# Substitutions in an antibody Fv against a GIY-YIG nuclease family protein

A tryptophan, set in a β-strand and accompanied by both aromatic and charged side chains, marked the site studied on this GIY-YIG nuclease family protein from Actinomycetaceae. The binder was an antibody Fv, numbered sequentially along each chain. All structures and binding effects were computed, and none was measured.

Target sequence: MTYSDSTSLGQMNLKYLRFNVSQLKSISALIPERRRGIYILQFFNGEFYVGQAQNVVTRFAQHRHSHTNHHEAWDDIEKLWFMPVPQDLDLTRIENSEIRRFRESGKPLRNRALN

Starting Fv: VH: DVQLQESGPSLVKPSQTLSLTCSVTGDSVSNGDWSWIRKFPGNRLEYMGYVDMPGYIEYNPSLKSRISITRDTSKNQYYLDLNSVTTEDTATYYCANYYRGYWGQGTLVTVSA VL: DIVLTQSPATLSVTPGNSVSLSCRASQSVDRYFHWYQQKSHESPRLLIKAKHKLMSGIPSRFSGSGSGTDFTLSINSVETEDFGMYFCQQTLEFPYTFGGGTKLEIK

The predicted pose of the binder on its target:
Amino acid sequence: MTYSDSTSLGQMNLKYLRFNVSQLKSISALIPERRRGIYILQFFNGEFYVGQAQNVVTRFAQHRHSHTNHHEAWDDIEKLWFMPVPQDLDLTRIENSEIRRFRESGKPLRNRALN
Amino acid sequence: DVQLQESGPSLVKPSQTLSLTCSVTGDSVSNGDWSWIRKFPGNRLEYMGYVDMPGYIEYNPSLKSRISITRDTSKNQYYLDLNSVTTEDTATYYCANYYRGYWGQGTLVTVSA
Amino acid sequence: DIVLTQSPATLSVTPGNSVSLSCRASQSVDRYFHWYQQKSHESPRLLIKAKHKLMSGIPSRFSGSGSGTDFTLSINSVETEDFGMYFCQQTLEFPYTFGGGTKLEIK
């Protein structure tokens, strides 16, 4: 596919970091700075979730806490990624572009009207 | 159905670079995990490395800087380069799709003087 | 690296009988545990994902069980098409590792 959008990840030098779900409890030590960005969750059923956070460590703590009683949703995470995004880039625009990329690839998303 | 097929040399001399191609049909190489796995004589399997849907690449530390995995979405192929091979790199090499759990048919590569 | 130990190395069975294949991990891998099959003259294929999730197109006579470090692949009423190699795999931490395999052969 020819990419015509000037906001492509490669052109902005943006890259994902990958984390195991076992690292969630120590995530603050693993991401000590540059906590603003886009995160991706992949669940064991093959679905994905794309989200944004001003602070991913806080966001993962919120998800983990709110899902301590939602065993089907949060406990079903197989893989997670985080892409730090500098303050001078539009986080919502990048998130929407990533959601479109995943949908156009045919990946099942849990995202509905988020953002 | 997703199909994967390895291609490349069957014989490589020590110290050379082993280069293999995986041709993919039925899915895009930009979708899901695309891996290289090898099977040594004696049925030992080694996961060499992968590229996943977000574009994250991970290489087995045992291969260190000798390994490179790249993609060409226009040809719908992905590639393995393994530098500085020795006879210990003799194996059947598989490309695989982790998301679907399918492997290519495998290609035997012999490293011999 | 996480070591996976499969037993037995070879399992001979008469078609129609049931068998169980064992895999032990050197540390807990929980849901990050999978089973692969490689039949004679075929490519490896994922049978069971996440301990017990049977992949699409895999016969229901296959099932996975176990937890933590000890896992079992069960085949009820083995059919002739089931003979071949079976490998366990962990994906908890990279590098992902495989067991040494169990060869299922006709008795």

Each round was compared with the parent sequence, the best design up to that point.

## Heavy p.Met53Thr

Heavy p.Met53Thr, in CDR-H2, was predicted to diminish binding. Methionine had packed against target Phe102 and Lys107 and hydrogen-bonded through its backbone to target Arg101. Threonine lay against target Phe48 and Phe102 but lost the other contacts, perhaps for lack of reach.

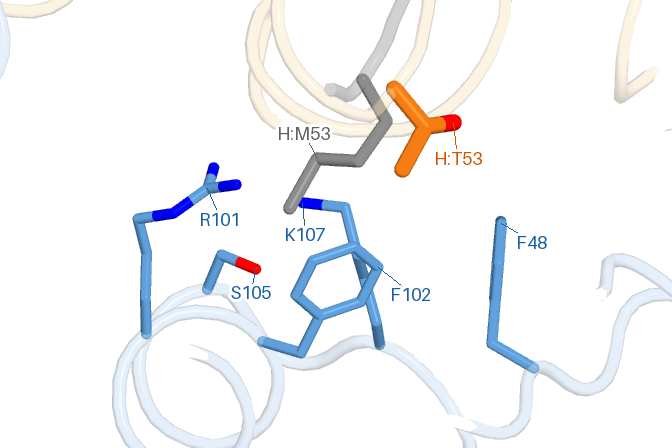
Heavy p.Met53Thr near target Phe48, Arg101, Phe102 and Lys107, with the old side chain gray, the new one orange and target residues blue. These views use one predicted model apiece and draw its polar contacts as dashes; the description keeps to bonds found in a majority of the models.

## Heavy p.Tyr56Phe, heavy p.Tyr99Pro and light p.Leu92Ala

Together, heavy p.Tyr56Phe, heavy p.Tyr99Pro and light p.Leu92Ala were computed to be strongly unfavorable. Heavy Tyr56 had covered target Leu17, Arg18 and Trp81, heavy Tyr99 had rested on target Gly46, and the light Leu92 backbone had bonded to target Asn20. The variant could not be placed reliably, leaving the cause unresolved.

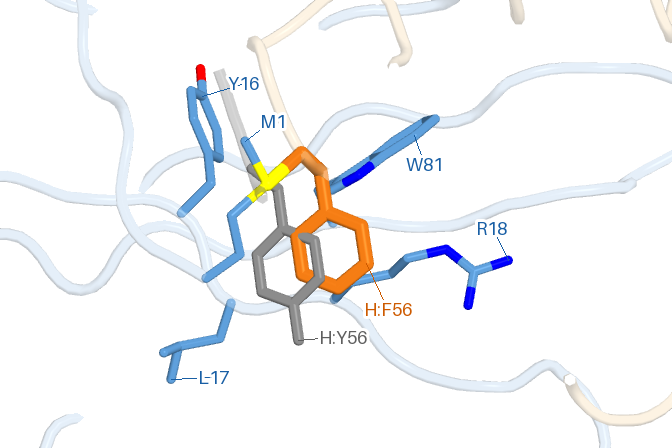
Heavy p.Tyr56Phe with target Tyr16, Leu17, Arg18 and Trp81.

## Heavy p.Tyr98Asn, light p.Arg31Gly and light p.Tyr32Gln

With heavy p.Tyr98Asn, light p.Arg31Gly and light p.Tyr32Gln, predicted affinity decreased sharply. No dependable complex emerged. The substitutions removed side chains that had hydrogen-bonded to target Glu78 (heavy Tyr98), paired with target Asp76 (light Arg31) and packed against target Phe44 (both light residues).

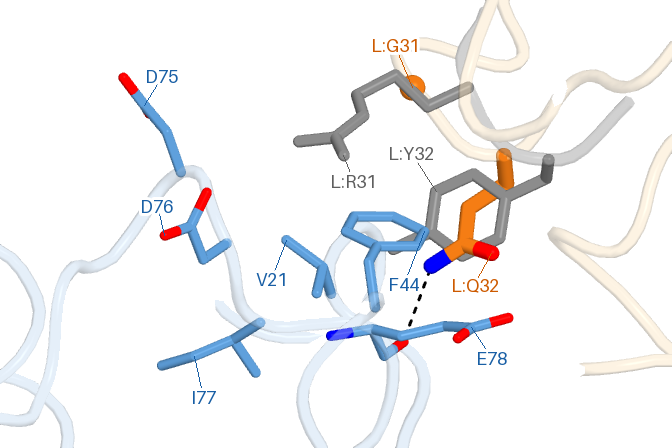
Light p.Tyr32Gln and p.Arg31Gly with target Val21, Phe44, Asp76 and Glu78.

## Light p.Tyr32Asp

Light p.Tyr32Asp, in CDR-L1, was predicted to be highly deleterious. Tyrosine had lain against target Val21, Phe44 and Glu78 and bonded to the backbone of target Ile77. The variant's position was uncertain, but a small carboxylate probably suited neither the hydrophobic surface nor the nearby glutamate.

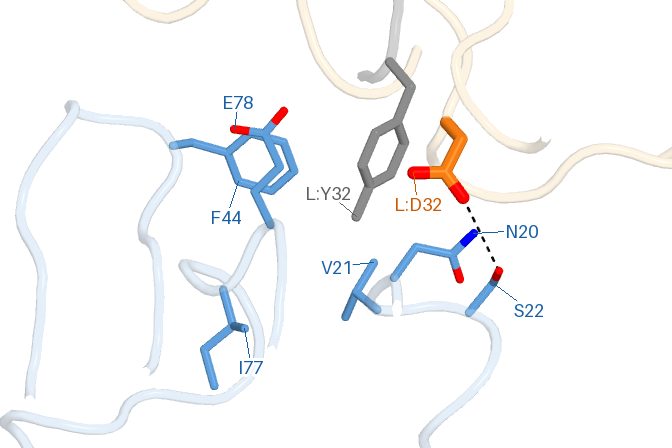
Light p.Tyr32Asp with target Val21, Phe44, Ile77 and Glu78.

## Light p.Lys53Met

Light p.Lys53Met, in CDR-L2, was computed to be favorable and entered the parent sequence. Lysine had grazed target Phe44 and Asn45, and methionine brushed only Phe44. Elsewhere, heavy Glu58 gained a salt bridge to target Arg18. An uncharged neighbor may have suited the phenyl ring, although such faint contacts explained little.

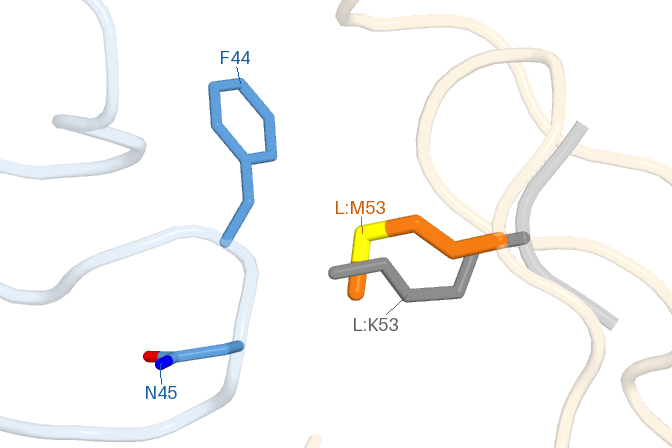
Light p.Lys53Met with target Phe44 and Asn45.

## Heavy p.Asp52Gly, light p.Thr91Ile and light p.Glu93Arg

Combining heavy p.Asp52Gly, light p.Thr91Ile and light p.Glu93Arg was predicted to diminish binding greatly. No trustworthy pose was obtained. Heavy Asp52 had packed and hydrogen-bonded against target Trp81, whereas the light residues had made little or no contact. Losing the aspartate was a plausible, though unisolated, cause.

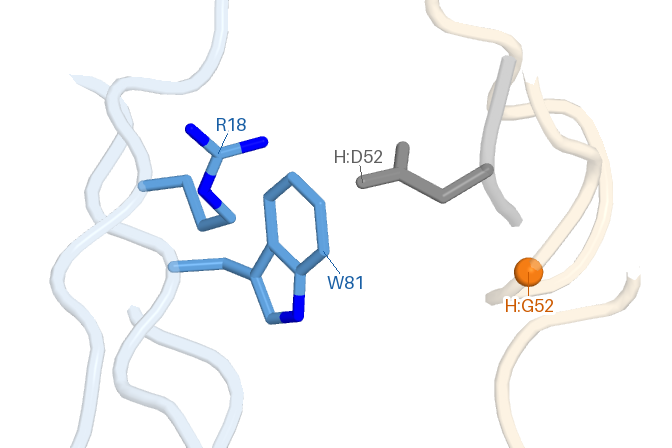
Heavy p.Asp52Gly with target Arg18 and Trp81.

## Light p.Leu92Tyr

Predicted affinity decreased with light p.Leu92Tyr, in CDR-L3. A backbone hydrogen bond to target Asn20 gave way to packing against target Val21 and Ser22. New polar contacts appeared elsewhere, including a salt bridge from heavy Asp27 to target Lys107, so the contacts did not readily explain the decline.

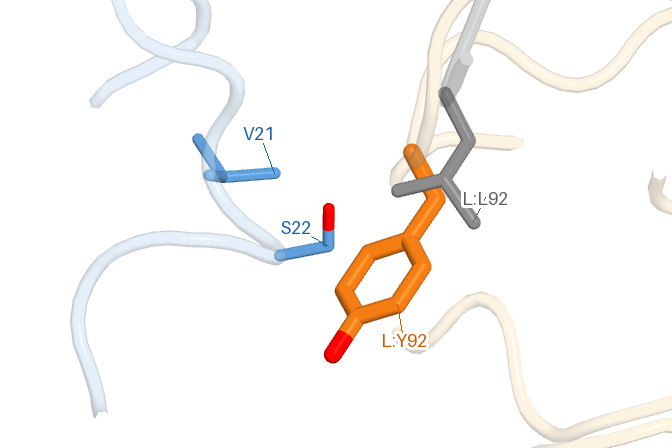
Light p.Leu92Tyr with target Val21 and Ser22.

## Heavy p.Pro54Phe, heavy p.Tyr56Asn and light p.Tyr32His

Heavy p.Pro54Phe, heavy p.Tyr56Asn and light p.Tyr32His were jointly predicted to boost binding greatly, and all were carried forward. Like proline, heavy Phe54 contacted target Tyr16, Ile40 and Trp81, but it also reached target Phe102, apparently filling this hydrophobic patch better. Heavy Asn56 stayed against target Arg18 and added a hydrogen bond to the backbone of target Tyr16.

Light His32 kept a ring against target Phe44 and Glu78, meeting target Val21 but losing the bond to target Ile77. Heavy Asp33 and Asp52 both gained salt bridges to target Arg18. No single substitution could be credited.

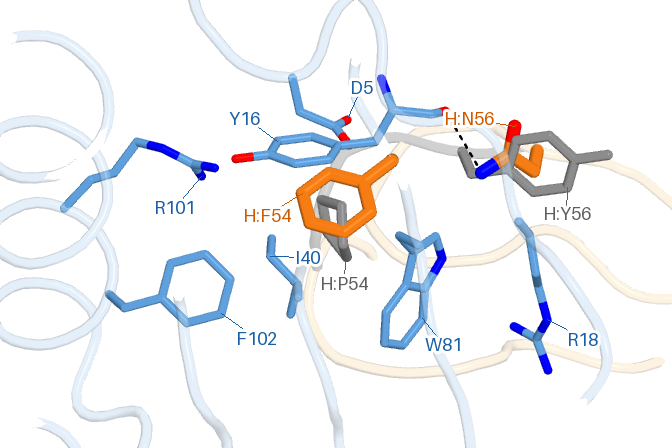
Heavy p.Pro54Phe and p.Tyr56Asn with target Tyr16, Arg18, Ile40, Trp81 and Phe102.

## Heavy p.Gly55Phe, p.Asn56Ser and p.Glu58Tyr

The heavy substitutions p.Gly55Phe, p.Asn56Ser and p.Glu58Tyr were computed to be markedly unfavorable. Heavy Phe55 reached target Asp5 and heavy Tyr58 lay against target Arg18, but heavy Ser56 kept none of the asparagine's contacts. Heavy Asp33 and Asp52 lost their salt bridges to target Arg18, which the added packing apparently could not offset.

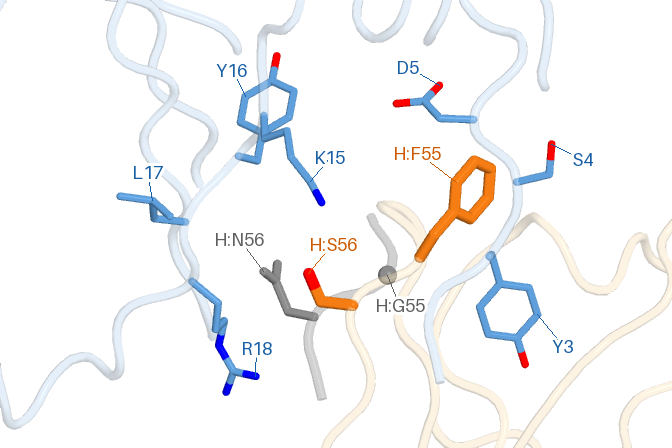
Heavy p.Asn56Ser and p.Gly55Phe with target Asp5, Tyr16, Leu17 and Arg18.

## Heavy p.Asp52Arg, heavy p.Phe54Tyr and light p.Arg31Pro

Predicted affinity decreased steeply with heavy p.Asp52Arg, heavy p.Phe54Tyr and light p.Arg31Pro. The complex could not be modelled with confidence. Possible causes were a positive charge facing target Arg18, a hydroxyl in the hydrophobic patch and the loss of the salt bridge to target Asp76.

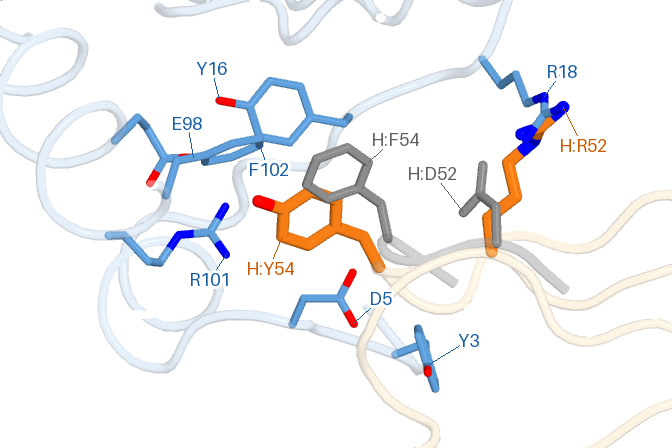
Heavy p.Phe54Tyr and p.Asp52Arg, laid onto the parent's pose, with target Tyr16, Arg18 and Phe102.

## Heavy p.Gly55Ala

Heavy p.Gly55Ala was predicted to be neutral and was not retained. Neither residue engaged the target consistently, suggesting that CDR-H2 had room for a methyl group but no use for it.

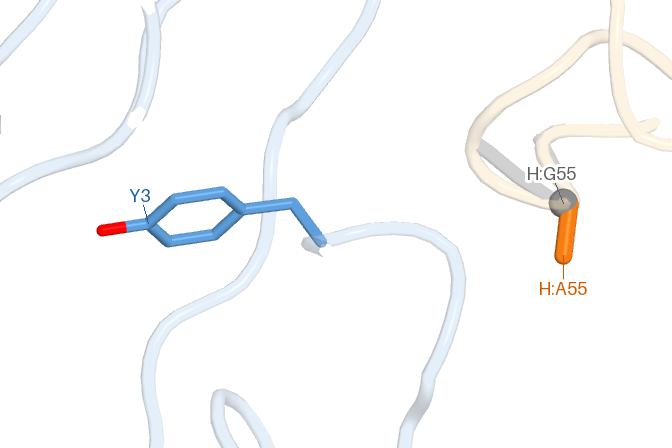
Heavy p.Gly55Ala with target Tyr3.

## Light p.Asp30Arg

Light p.Asp30Arg left predicted affinity essentially unchanged and was not kept. Aspartate had made no stable contact, and arginine only skimmed target Val21, Trp74 and Asp75, while light His32 lost its packing against target Glu78. The position seemed too peripheral for charge to matter.

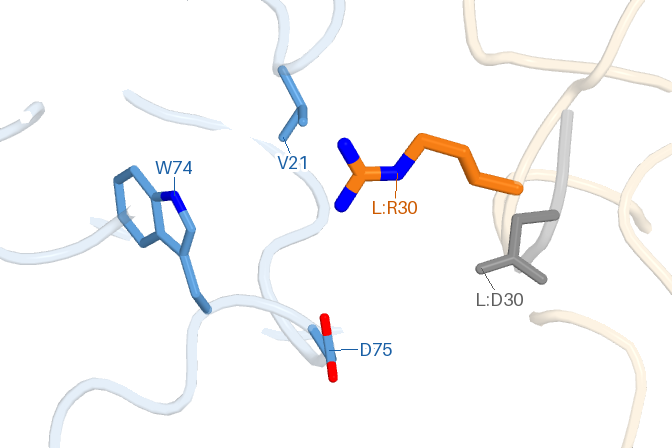
Light p.Asp30Arg with target Val21, Trp74 and Asp75.

## Heavy p.Tyr98Ser, heavy p.Tyr99Asp and light p.Leu92Tyr

As a set, heavy p.Tyr98Ser, heavy p.Tyr99Asp and light p.Leu92Tyr were predicted to be beneficial and joined the parent sequence. In CDR-H3, Ser98 gave up the tyrosine's contacts with target Glu78 and Lys79. Heavy Asp99 exchanged packing on target Gly46 for a salt bridge to target Lys79, despite the like charge of target Glu78 nearby.

Where leucine had simply rested on target Ser22, light Tyr92 also covered target Val21 and hydrogen-bonded to Ser22 through its backbone. Light His32 gained a bond to the backbone of target Ile77. This tyrosine had been computed to be unfavorable alone, so either its effect depended on context or the heavy substitutions outweighed it.

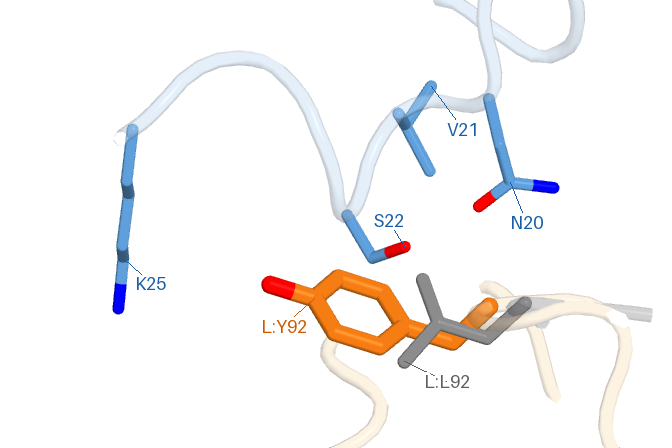
Light p.Leu92Tyr with target Asn20, Val21, Ser22 and Lys25.

## Light p.Arg31Lys

Light p.Arg31Lys was computed to be neutral, and arginine stayed. Lysine reproduced the packing against target Phe44 and Asp75 and the salt bridge to target Asp76, so either long, positive side chain appeared adequate.

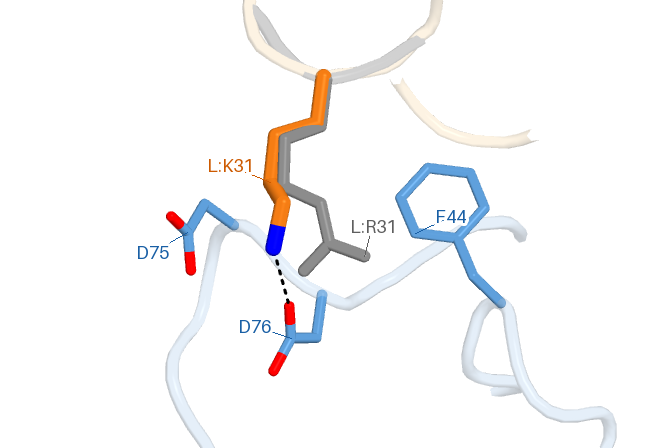
Light p.Arg31Lys with target Phe44, Asp75 and Asp76.

## Heavy p.Asn56Ser, light p.His32Phe and light p.Ala50Pro

Heavy p.Asn56Ser, light p.His32Phe and light p.Ala50Pro were together predicted to diminish binding. Heavy Ser56 lost the hydrogen bond to target Tyr16. Light Phe32 preserved the packing but lacked a donor for target Ile77, while light Pro50, like alanine, contacted target Phe44. Light Lys51 took over target Asp76 from light Arg31, and light Lys49 lost its salt bridge to target Glu78. The missing polar contacts offered the likeliest explanation.

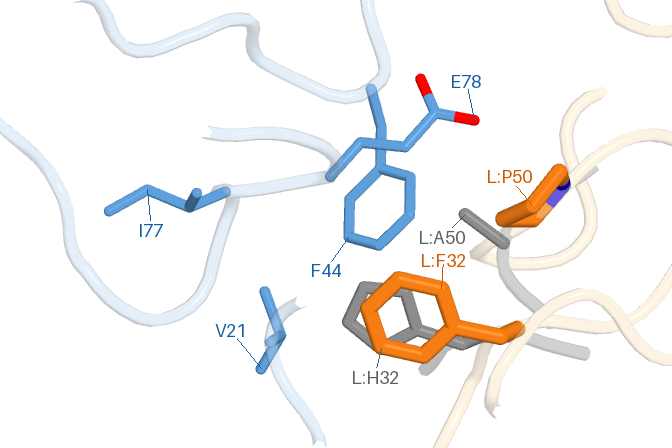
Light p.His32Phe and p.Ala50Pro with target Val21, Phe44, Ile77 and Glu78.

## Heavy p.Phe54Met, heavy p.Asp99Ser and light p.Tyr96Met

The combination of heavy p.Phe54Met, heavy p.Asp99Ser and light p.Tyr96Met was predicted to be neutral and was not adopted. Heavy Met54 held target Tyr16 and Trp81 but not Ile40 or Phe102, and light Met96 lost only glancing contacts. Heavy Ser99 hydrogen-bonded to target Lys79 without placing a charge beside target Glu78, which may have balanced the losses.

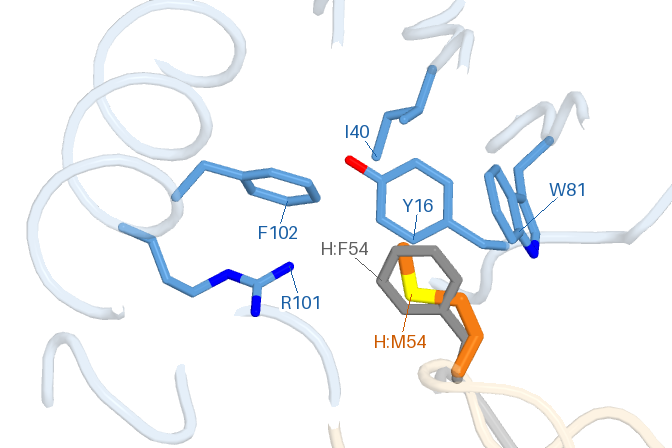
Heavy p.Phe54Met with target Tyr16, Ile40, Trp81 and Phe102.

## Heavy p.Tyr50Arg, heavy p.Asp52Glu and light p.Tyr92Asp

Heavy p.Tyr50Arg, heavy p.Asp52Glu and light p.Tyr92Asp were computed to be very unfavorable in combination. Heavy Arg50 replaced packing against target Arg18 with a probably repulsive charge near target Arg18 and Lys79. Heavy Glu52 kept the salt bridge to target Arg18, which heavy Asp33 lost, but not the hydrogen bond to target Trp81. Light Asp92 left target Val21 and Ser22 for a backbone bond to target Asn20.

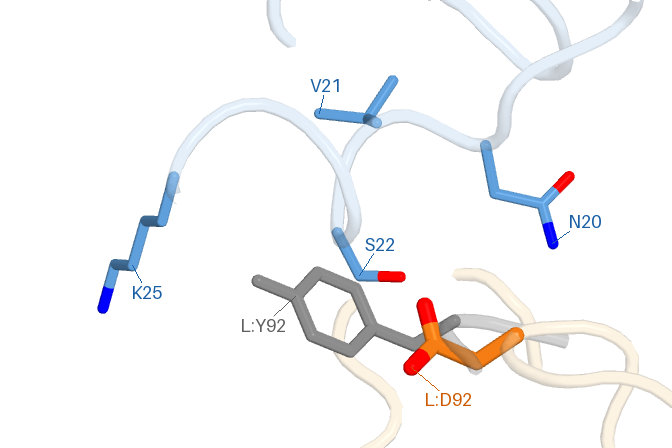
Light p.Tyr92Asp with target Asn20, Val21, Ser22 and Lys25.

## Heavy p.Asp52Asn

Heavy p.Asp52Asn alone caused a large decrease in predicted affinity. Aspartate had formed a salt bridge with target Arg18 and a hydrogen bond with target Trp81, whereas asparagine scarcely reached either. Because the two are nearly identical in size, the carboxylate itself appeared to matter.

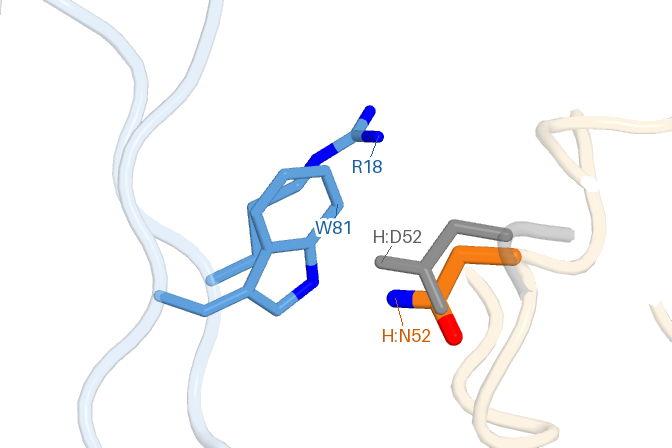
Heavy p.Asp52Asn with target Arg18 and Trp81.

## The resulting design

The best design carried heavy p.Pro54Phe, p.Tyr56Asn, p.Tyr98Ser and p.Tyr99Asp with light p.Tyr32His, p.Lys53Met and p.Leu92Tyr. Its interface was confidently modelled, and its predicted binding far exceeded that of the starting Fv.

Final Fv: VH: DVQLQESGPSLVKPSQTLSLTCSVTGDSVSNGDWSWIRKFPGNRLEYMGYVDMFGNIEYNPSLKSRISITRDTSKNQYYLDLNSVTTEDTATYYCANSDRGYWGQGTLVTVSA VL: DIVLTQSPATLSVTPGNSVSLSCRASQSVDRHFHWYQQKSHESPRLLIKAKHMLMSGIPSRFSGSGSGTDFTLSINSVETEDFGMYFCQQTYEFPYTFGGGTKLEIK

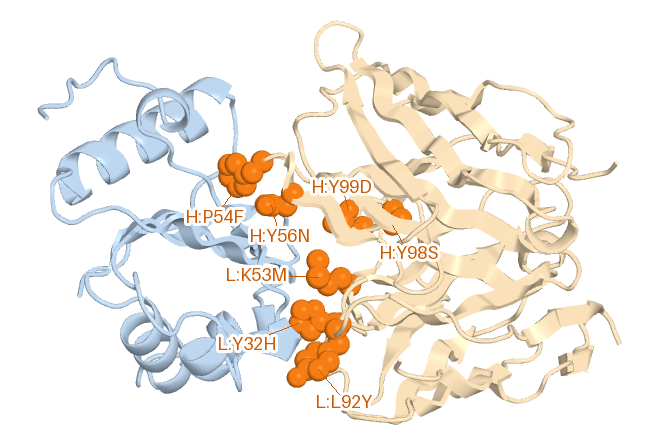
The final complex, with the target pale blue, the binder pale orange and side chains that differ from the start as orange spheres.

## What the predictions favored

The predictions favored acidic partners for target Arg18 and Lys79, supplied by heavy Asp33 and above all heavy Asp52, with aspartate or serine at heavy 99. Around target Trp81 and Phe102, they favored large hydrophobic side chains at heavy 53 and 54, next to an asparagine at heavy 56 bonding to the target backbone.

Around target Phe44, the preferred designs had a ring able to donate a hydrogen bond at light 32 and an uncharged methionine at light 53. Arginine or lysine at light 31 paired with target Asp76, and light Lys49 with target Glu78. Tyrosine at light 92 covered target Val21 and Ser22, but was favored only alongside other substitutions.

The computed results argued against removing the charge at heavy 52, shortening heavy 53 to threonine or placing aspartate at light 32. Less directly, since these changes came in combinations, they disfavored positive charge facing target Arg18 and serine at heavy 56.